# An antibody Fv against a Herbiconiux antibiotic biosynthesis monooxygenase

The antibody covers a largely helical surface of the antibiotic biosynthesis monooxygenase from Herbiconiux, along with an adjoining loop. The patch mixes nonpolar side chains, charged groups and exposed backbone.

Target sequence: MIHEHAIIAIAPADVPVFENRISAACSILLRSPGCASAEIRPTLDRPGQYLLTVGWASLSDHLETFAASPAATELHDLIGSLFAETPVVVHVEAAS

Starting antibody: VH: QVQLQESGPGLVAPSQSLSITCTVSGFSVDNSEVNWVRQPPGKGLEWLGMIQGLSFRAYNSALKSRLSISKDNSKSQVFLKMNSLHTDDTARYYCARRHNRWILYWGQGTTLTVSS VL: DIVLTQSPASLSASVGETVTITCRASGNLEGSLAWYQQKQGKSPQLLVYSASYLEDGVPSRFSGSGSGTQYSLKINSLQPEDFGSYYCQHYGSTPKTFGGGTKLEIK

The two are predicted to dock like this:
Amino acid sequence: MIHEHAIIAIAPADVPVFENRISAACSILLRSPGCASAEIRPTLDRPGQYLLTVGWASLSDHLETFAASPAATELHDLIGSLFAETPVVVHVEAAS
Amino acid sequence: QVQLQESGPGLVAPSQSLSITCTVSGFSVDNSEVNWVRQPPGKGLEWLGMIQGLSFRAYNSALKSRLSISKDNSKSQVFLKMNSLHTDDTARYYCARRHNRWILYWGQGTTLTVSS
Amino acid sequence: DIVLTQSPASLSASVGETVTITCRASGNLEGSLAWYQQKQGKSPQLLVYSASYLEDGVPSRFSGSGSGTQYSLKINSLQPEDFGSYYCQHYGSTPKTFGGGTKLEIK
């Protein structure tokens, strides 16, 4: 089990639309093969910034299987098109 | 400073394959969105596709079966491949980087002529 | 796929005139529309983002407006450097698409 982490930055004008889409975005991820958890939470100290945390069974479930699926396009159109910058994405092993 | 520069073969025969390289500086390909756009002589701009982040790719629906986009972050390069070329693929090909939600930074473009 | 229909396809005008170019979308863009200027032999340059915001360095004689499926670019008091081609582009979904372009020529 691994975790994908990213900081999502959203321009102020797009924040209401983005926040209305968080639940649908997490549902797309949770339906995906190998995804065990997904959440997007607002940061307390950086207005317009959100922490994405996604649990994947393996790195390839995210970077190969999900990335090549129709769900990746659906997620991109739902929230990725709103990003003020492309996030730095990291993958770490889940805490035991 | 964000910069993009395209390089390609210039002239290719019909039915062959095209490979165009976008060499970038001032940003990481792994943390960006790079788009490909072409413009046939005297005609408008046509979006071909993009690569975003580590592995996400999207393509023009009409050209999807002939296109692939890839990258090598260690070389600061993005690649456009197109198979089964036609004379209608003659165009200037651009790579361009997204800033915020829109394309902002463009290369100079490179001309491809498809002719026998 | 969203289709963008620009009009007019070409336009002749004199220095000092005011012109308006329109872009109609086949679906609601929610303001996710940009305008680009392309001078002969050059790469496109961003003029307007989010339908109505000017990119840094763009003269205030340019203005964008619109919402939903209808958008416009207005150029007040045309200058010699404004002649060239103009394209709208949406970025709210994939595939991204460009309008067919408007060629603005000196009269």
């Amino acid at each position: 089990m691994i975790h994908e982490h990213a900081i999502i930055a959203i321009a102020p004008a797009d924040v209401p639309v983005f926040e209305n889409r968080i639940s649908a975005a997490c549902s797309i991820l949770l339906r995906s093969p190998g995804c065990a958890s997904a959440e997007i939470r607002p940061t307390l100290d950086r207005p317009g910034q959100y922490l994405l945390t996604v649990g994947w069974a393996s790195l390839s479930d995210h970077l190969e299987t999900f990335a090549a699926s129709p769900a990746a396009t659906e997620l991109h159109d739902l929230i990725g098109s709103l990003f003020a910058e492309t996030p730095v994405v990291v993958h770490v092993e889940a805490a035991s | 400073q964000v910069q993009l520069q395209e390089s390609g073969p210039g002239l290719v025969a019909p039915s062959q394959s095209l490979s165009i390289t976008c060499t970038v500086s001032g940003f990481s390909v792994d943390n960006s969105e790079v788009n490909w756009v072409r413009q046939p002589p005297g005609k408008g701009l046509e979006w071909l596709g993009m690569i975003q982040g580590l592995s996400f790719r999207a393509y023009n629906s009409a050209l999807k079966s002939r296109l692939s986009i890839s990258k090598d972050n260690s070389k600061s390069q993005v690649f456009l491949k197109m198979n089964s070329l036609h004379t209608d693929d003659t165009a200037r090909y651009y790579c361009a980087r997204r800033h915020n939600r829109w394309i902002l930074y463009w290369g100079q473009g490179t001309t491809l002529t498809v002719s026998s | 796929d969203i289709v963008l229909t620009q009009s007019p396809a070409s336009l002749s005008a004199s220095v000092g005139e005011t012109v308006t170019i329109t872009c109609r979308a086949s679906g609601n863009l929610e303001g996710s529309l940009a305008w680009y200027q392309q001078k002969q032999g050059k790469s496109p340059q961003l003029l307007v983002y989010s339908a109505s915001y000017l990119e840094d360095g763009v003269p205030s004689r340019f203005s964008g407006s619109g919402s939903g499926t209808q958008y416009s670019l207005k150029i007040n008091s045309l200058q010699p450097e404004d002649f060239g081609s103009y394209y709208c582009q949406h970025y709210g979904s994939t595939p991204k698409t460009f309008g067919g372009g408007t060629k603005l020529e000196i009269k």

All structures and effects on binding here are computed, judged from a model's view of the interface rather than measured. Numbering runs sequentially along each chain, without an antibody numbering scheme. Antibody residues are labelled heavy or light, and all others belong to the target. Each mutant is made from, and compared with, the baseline: the best design so far.

## The heavy CDR loops

The first mutant is heavy E33D + L54M + F56Y + N100W. Heavy Glu33 grazes His76 and Thr86, heavy Leu54 rests on Leu63 and Val89, and heavy Phe56 lies against Ala72, Thr73 and His76. Heavy Asn100 packs against Ala84, and their backbones hydrogen-bond. The calculation strongly disfavors the mutant. The model cannot place it reliably, so no single change can be blamed.

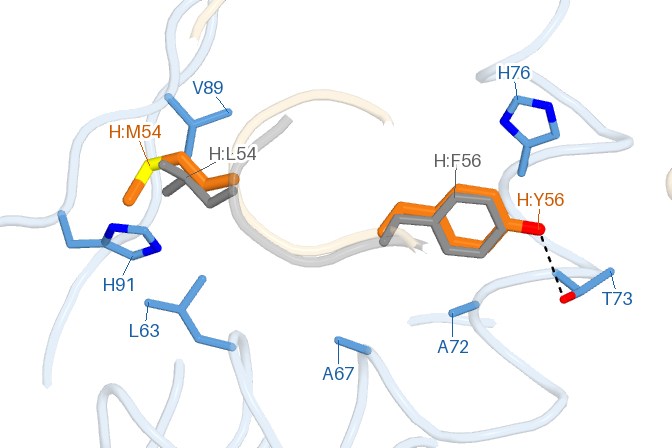
Heavy F56Y + L54M near Leu63, Ala72, Thr73, His76 and Val89, with old side chains gray, new ones orange and target residues blue. Here and below, any dashes link polar atoms that lie close in one sampled model; the text follows the consensus of the predictions, so the two can differ.

Heavy G53K + F56Y + N100F with light G92Y alters the same phenylalanine and asparagine, plus two glycines. Heavy Gly53 just reaches Thr86, and light Gly92 skims Asp77 and Ser81. This mutant is far less likely to bind, by the model. Its pose is also uncertain; large side chains may not fit where the glycines sit.

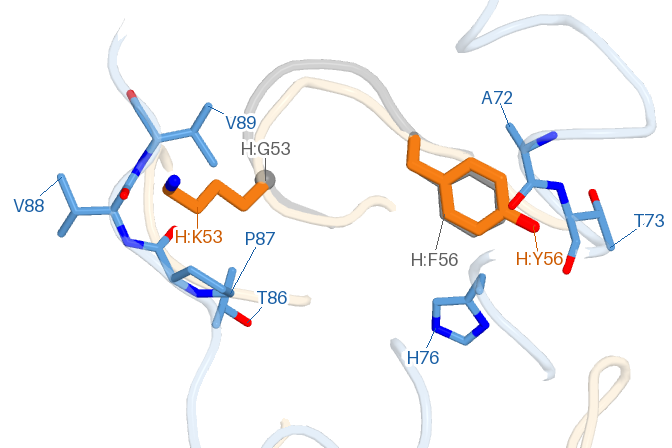
Heavy F56Y + G53K, laid onto the baseline's pose, near Ala72, Thr73, His76, Thr86 and Val88.

## Light CDR3 and the surface near Asp77 and Thr86

Light G92R + S93I replaces that same light-chain glycine and a serine that only brushes Asp77. Predicted affinity rises, and the pair enters the baseline. Light Arg92 hydrogen-bonds through its backbone to Ser81, and light Ile93 packs against Asp77. These gains apparently outweigh a positive charge placed near Arg21 and looser packing of heavy Ser55 on Leu63, though the two changes cannot be separated.

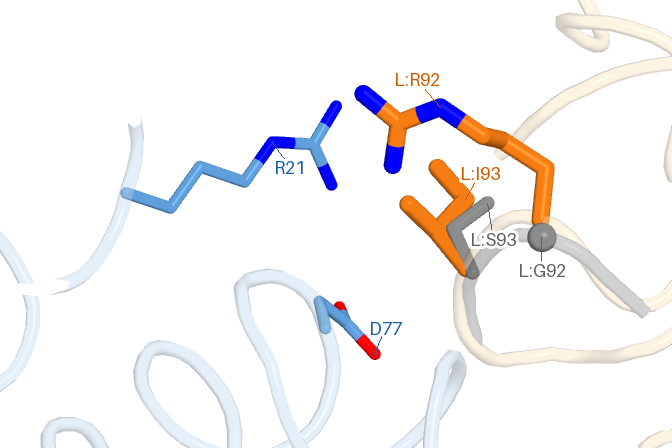
Light G92R + S93I beside Arg21 and Asp77.

Heavy S32N with light I93K exchanges a serine at the fringe of Thr86 and the isoleucine now resting on Asp77. The mutant ranks worse. Heavy Asn32 stays marginal, while light Lys93 packs against Asp77 without forming the salt bridge their charges might suggest. The contacts leave the decline unexplained.

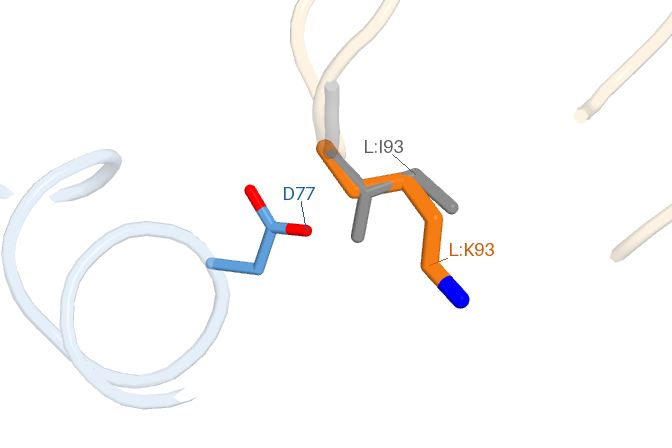
Light I93K next to Asp77.

Heavy Q52T shortens a glutamine that makes only glancing contact with His76 and Thr86. The predicted effect is strongly negative. Heavy Thr52 has no stable contact, and its neighbors shift: heavy Leu54 moves off Leu63 toward Val89, and heavy Ser55 loses its hydrogen bond to the Leu63 backbone. Branching so close to the main chain may distort this CDR2 loop.

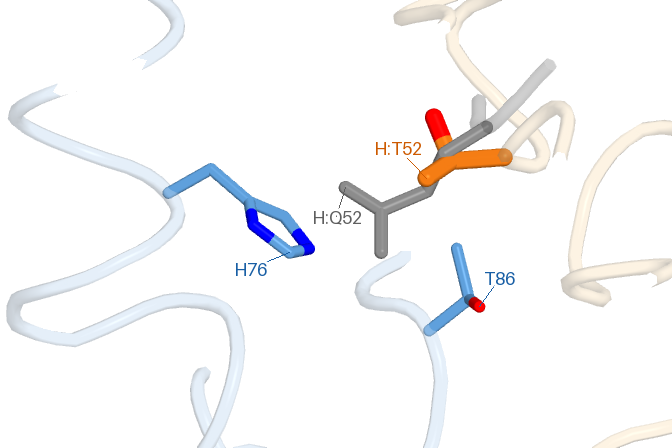
Heavy Q52T with His76 and Thr86.

## The light-chain periphery and heavy CDR2

Light Y53S removes an aromatic ring from light CDR2, where it has no lasting contact with the target. The calculation favors the change, and it is carried forward. The serine does not engage the target either, so the contacts offer no explanation.

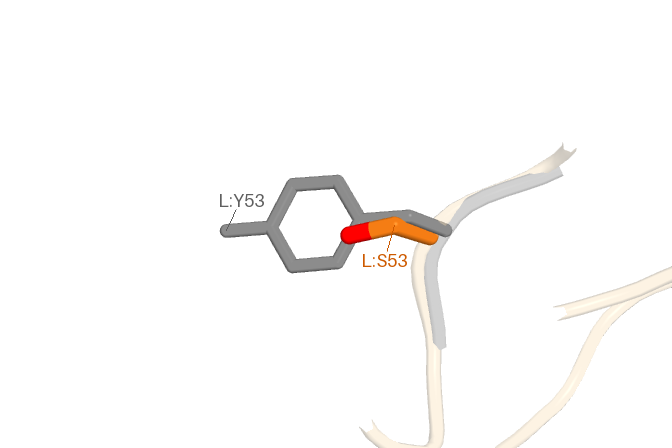
Light Y53S, with no target residue close enough to draw.

Next comes heavy S55P + F56L + R98M with light R92K. Heavy Ser55 touches Leu63 and bonds to its backbone, and heavy Phe56 covers Ala72, Thr73 and His76. Heavy Arg98 hydrogen-bonds to the backbone of Gly80, Ser81 and Phe83, while light Arg92 sits near Arg21. Predicted affinity falls sharply, and no dependable pose emerges. Neither proline nor methionine offers a side-chain hydrogen-bond donor, which plausibly contributes.

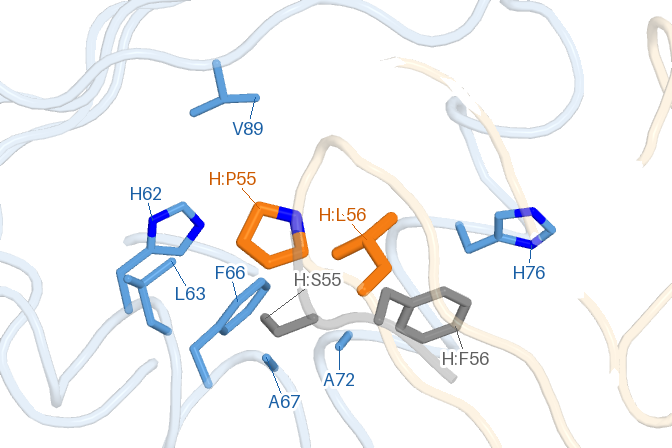
Heavy F56L + S55P near Leu63, Ala67, Ala72 and His76.

Light G31N adds a side chain to a CDR1 glycine that stands clear of the target. The predicted effect is neutral, and the baseline stays. The asparagine also finds no partner, consistent with a position outside the interface.

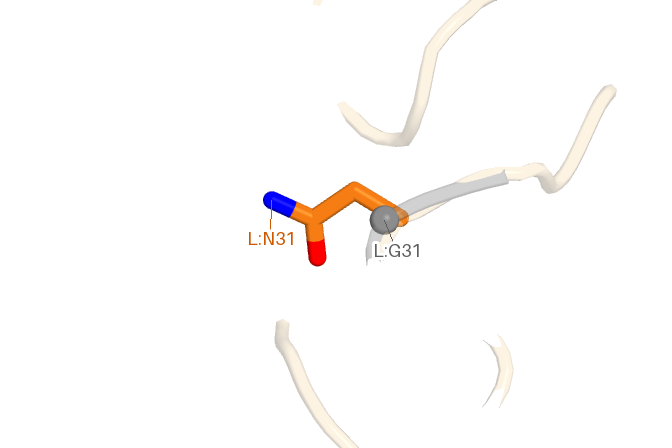
Light G31N, with no target residue within drawing range.

Heavy V29L + S55V changes a valine with no regular target contact and the serine bonded to Leu63. This mutant is less likely to bind, by the model. Heavy Leu29 remains apart, while heavy Val55 gives up the hydrogen bond and packs against His62, Leu63, Phe66 and Ala67. Heavy Gln52 gains a bond to Thr86, and heavy Phe56 trades Thr73 for Leu75. The wider contact may come at the cost of a shifted loop.

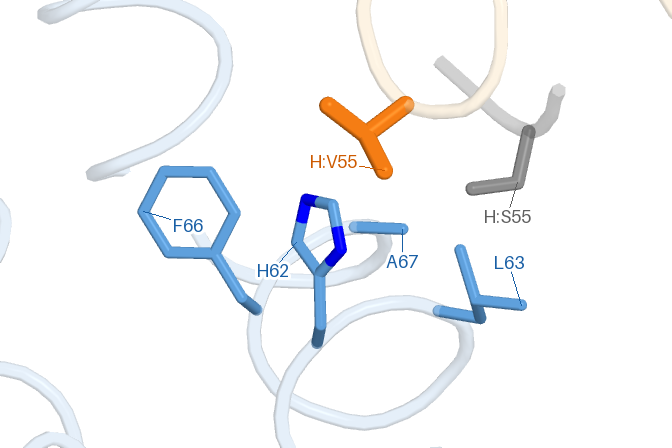
Heavy S55V among His62, Leu63, Phe66 and Ala67.

Heavy S55R + F56Y enlarges both the serine at Leu63 and the phenylalanine over Ala72, Thr73 and His76. It ranks far worse. Heavy Arg55 touches Leu63 without the hydrogen bond, while heavy Tyr56 keeps the ring's contacts and adds a bond to Thr73. A long, charged residue may suit the leucine poorly, or the hydroxyl may be costly to bury.

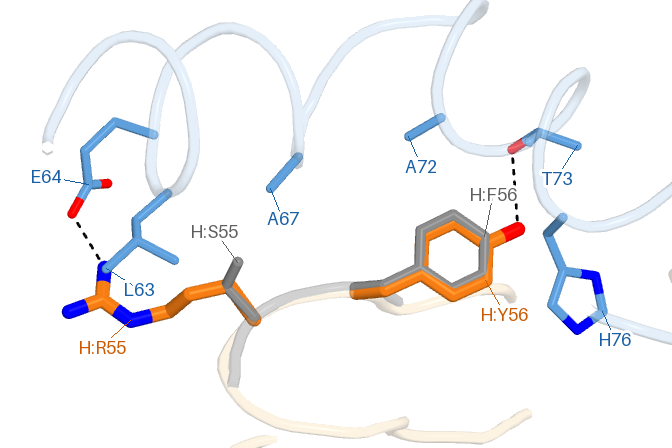
Heavy F56Y + S55R near Leu63, Glu64, Ala72, Thr73 and His76.

## The polar surface from Arg21 to Ala84

In heavy L54V + N100M with light E30K + T94H, the heavy changes affect the contacts with Leu63, Val89 and Ala84. Light Glu30 forms a salt bridge with Arg21, and light Thr94 hydrogen-bonds to Asp77 through both backbone and side chain. The calculation heavily disfavors the combination and yields no trustworthy pose. Putting lysine opposite Arg21 would turn attraction into repulsion, one of several possible causes.

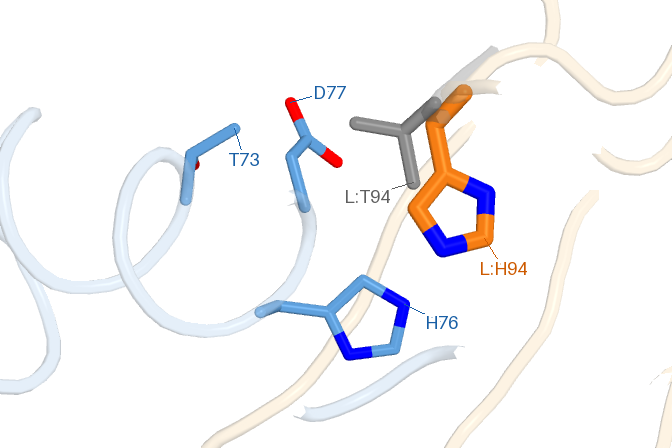
Light T94H near Thr73, His76 and Asp77.

Heavy Q52M + R98G replaces the glutamine bordering His76 and Thr86 and the arginine bonded to Gly80, Ser81 and Phe83. The predicted effect is large and negative. Heavy Met52 packs against His76, but heavy Gly98 holds nothing, and heavy Asn100 abandons its Ala84 backbone bond for Phe83 and Thr86. Arginine suits the free carbonyls at a helix end, and its loss probably unsettles heavy CDR3.

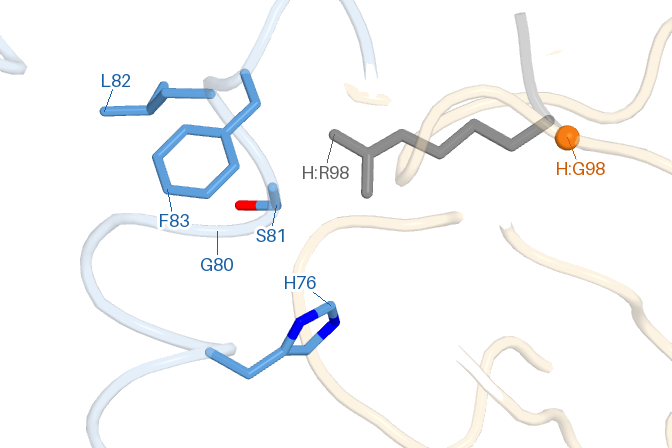
Heavy R98G near Gly80, Ser81, Leu82 and Phe83.

Heavy N31H + S32T + Q52I + R98T revisits those two positions, along with the asparagine on Val88 and the serine beside Thr86. Predicted affinity drops steeply. Heavy His31 and heavy Thr32 preserve the old contacts, and heavy Ile52 reaches His76 as heavy Met50 leaves it. Heavy Thr98 makes no lasting contact, and the Ala84 bond disappears again. This points to the arginine, although both mutants also alter heavy position 52.

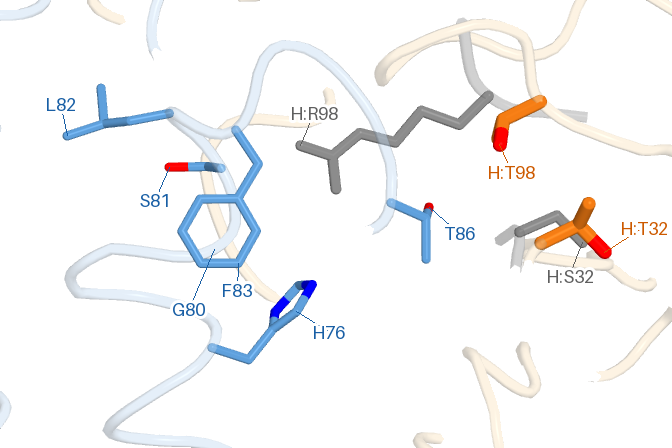
Heavy R98T + S32T with Gly80, Ser81, Phe83 and Thr86.

## The heavy loops from Asp14 to Val89

Heavy V29L + V34I + Q52D + S55V changes two valines that lie away from the target, the glutamine near His76 and Thr86, and the serine bonded to Leu63. The mutant ranks better and becomes the baseline. Of the new residues only heavy Val55 touches the target, at Leu63, and heavy Met50 withdraws from His76. Since heavy V29L + S55V was disfavored by itself, heavy V34I, heavy Q52D or both make the difference here. They may adjust loop shape, but the contacts do not show how.

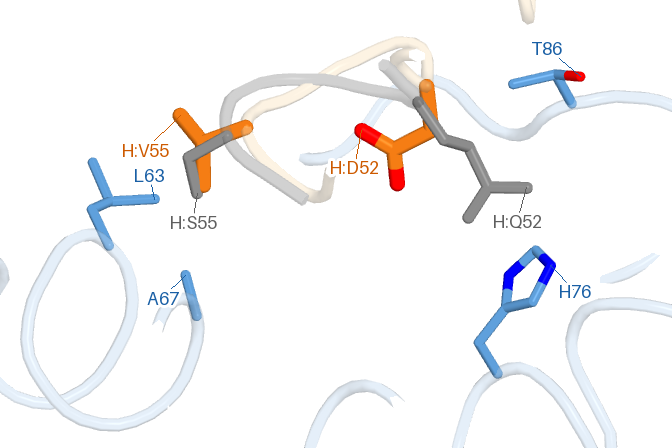
Heavy S55V + Q52D near Leu63, Ala67, His76 and Thr86.

Heavy S32A + R101H alters the serine skirting Thr86 and an arginine that forms a salt bridge with Asp14, bonds to the Ser81 backbone and lies against Ser81 and Leu82. The mutant is much less likely to bind, by the model. Heavy Ala32 remains peripheral. Heavy His101 keeps the Ser81 bond and Leu82 contact, but meets Asp14 with a hydrogen bond instead of a salt bridge. That lost charge pairing is the likelier cause, despite new bridges from heavy Arg97 to Glu85 and light Lys96 to Asp77.

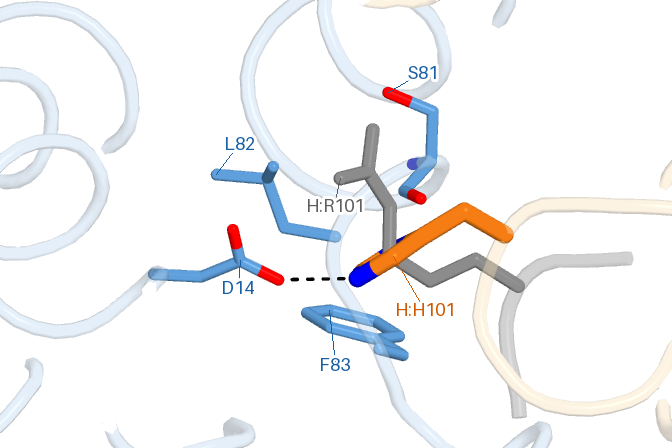
Heavy R101H with Asp14, Ser81 and Leu82.

Heavy E33D + L54R with light Y91H + T94E spans both chains. Heavy Glu33 grazes His76 and Thr86, and heavy Leu54 now nestles against Leu63, Val89 and His91. Light Tyr91 brushes Ser81, and light Thr94 bonds to Asp77. The calculation strongly disfavors this mutant. Heavy Asp33 bonds to Thr86 and light His91 stays marginal, but heavy Arg54 retains only Val89, and contacts with Leu63 and Val88 vanish. Light Glu94 turns to His76, keeping just its backbone bond to Asp77. Charge on a nonpolar patch and an acid beside an acid could both hurt.

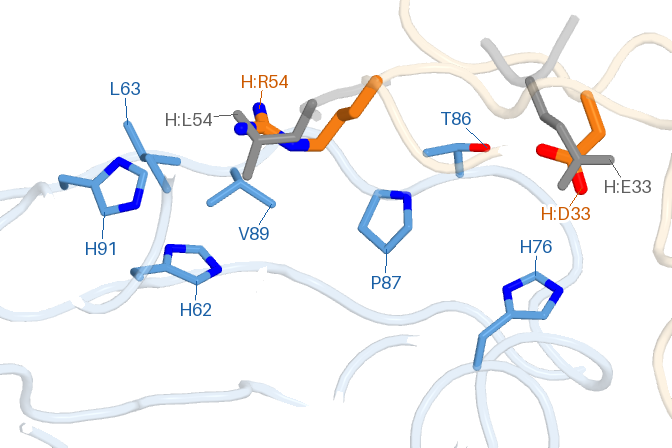
Heavy L54R + E33D near Leu63, Thr86, Val89 and His91.

Heavy F56V swaps the ring spanning Ala72, Thr73 and His76 for a small branched side chain. Predicted affinity falls a long way. The valine reaches only Ala72, heavy Leu54 and heavy Val55 both leave Leu63, and heavy Asn31 slides from Val88 to Thr86. The ring seems both to cover the helix and to position its neighbors.

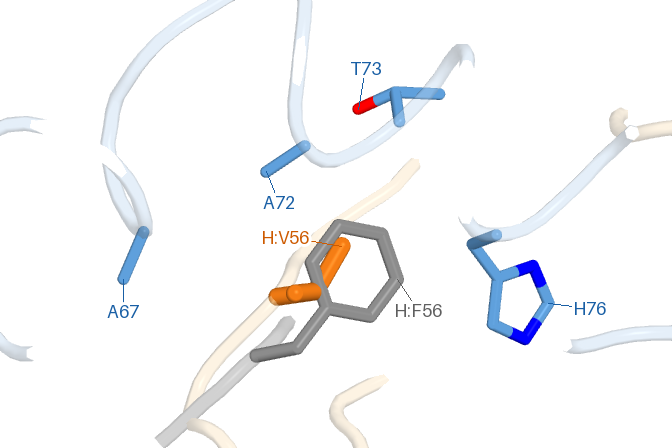
Heavy F56V near Ala72, Thr73 and His76.

## The whole interface

The best design carries heavy V29L + V34I + Q52D + S55V and light Y53S + G92R + S93I. It ranks far better than the starting antibody, and its predicted interface is confident.

Final antibody: VH: QVQLQESGPGLVAPSQSLSITCTVSGFSLDNSEINWVRQPPGKGLEWLGMIDGLVFRAYNSALKSRLSISKDNSKSQVFLKMNSLHTDDTARYYCARRHNRWILYWGQGTTLTVSS VL: DIVLTQSPASLSASVGETVTITCRASGNLEGSLAWYQQKQGKSPQLLVYSASSLEDGVPSRFSGSGSGTQYSLKINSLQPEDFGSYYCQHYRITPKTFGGGTKLEIK

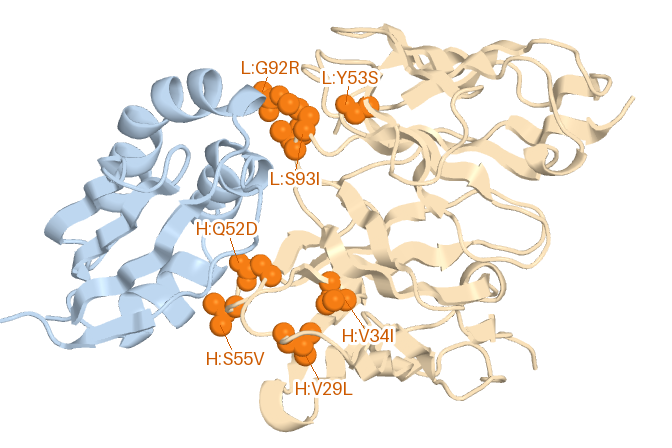
The final complex, with the target pale blue, the antibody pale orange and side chains that differ from the start as orange spheres.

The predictions favor a nonpolar heavy CDR2 tip: leucine at heavy 54 against Leu63, Val89 and His91, and, most clearly, phenylalanine at heavy 56 across Ala72, Thr73 and His76. Valine at heavy 55 is favored only in combination, in the design that also has heavy Ile34 and heavy Asp52.

On the polar side, they favor arginine at heavy 98 for the backbone of Gly80 and Phe83, arginine at heavy 101 for Asp14, and heavy Asn100 paired with the Ala84 backbone. The preferred light chain offers Glu30 to the target's Arg21, with light Ile93 packing against Asp77 and light Thr94 hydrogen-bonding to it. Most of these preferences are inferred from mutants with several changes.

The calculations argue against valine at heavy 56 and threonine at heavy 52. More tentatively, they discourage arginine at heavy 54 or 55, replacing heavy Arg98 or heavy Arg101, and putting lysine opposite Arg21. Added contacts alone do not ensure higher predicted affinity, and residues away from the target can still influence it.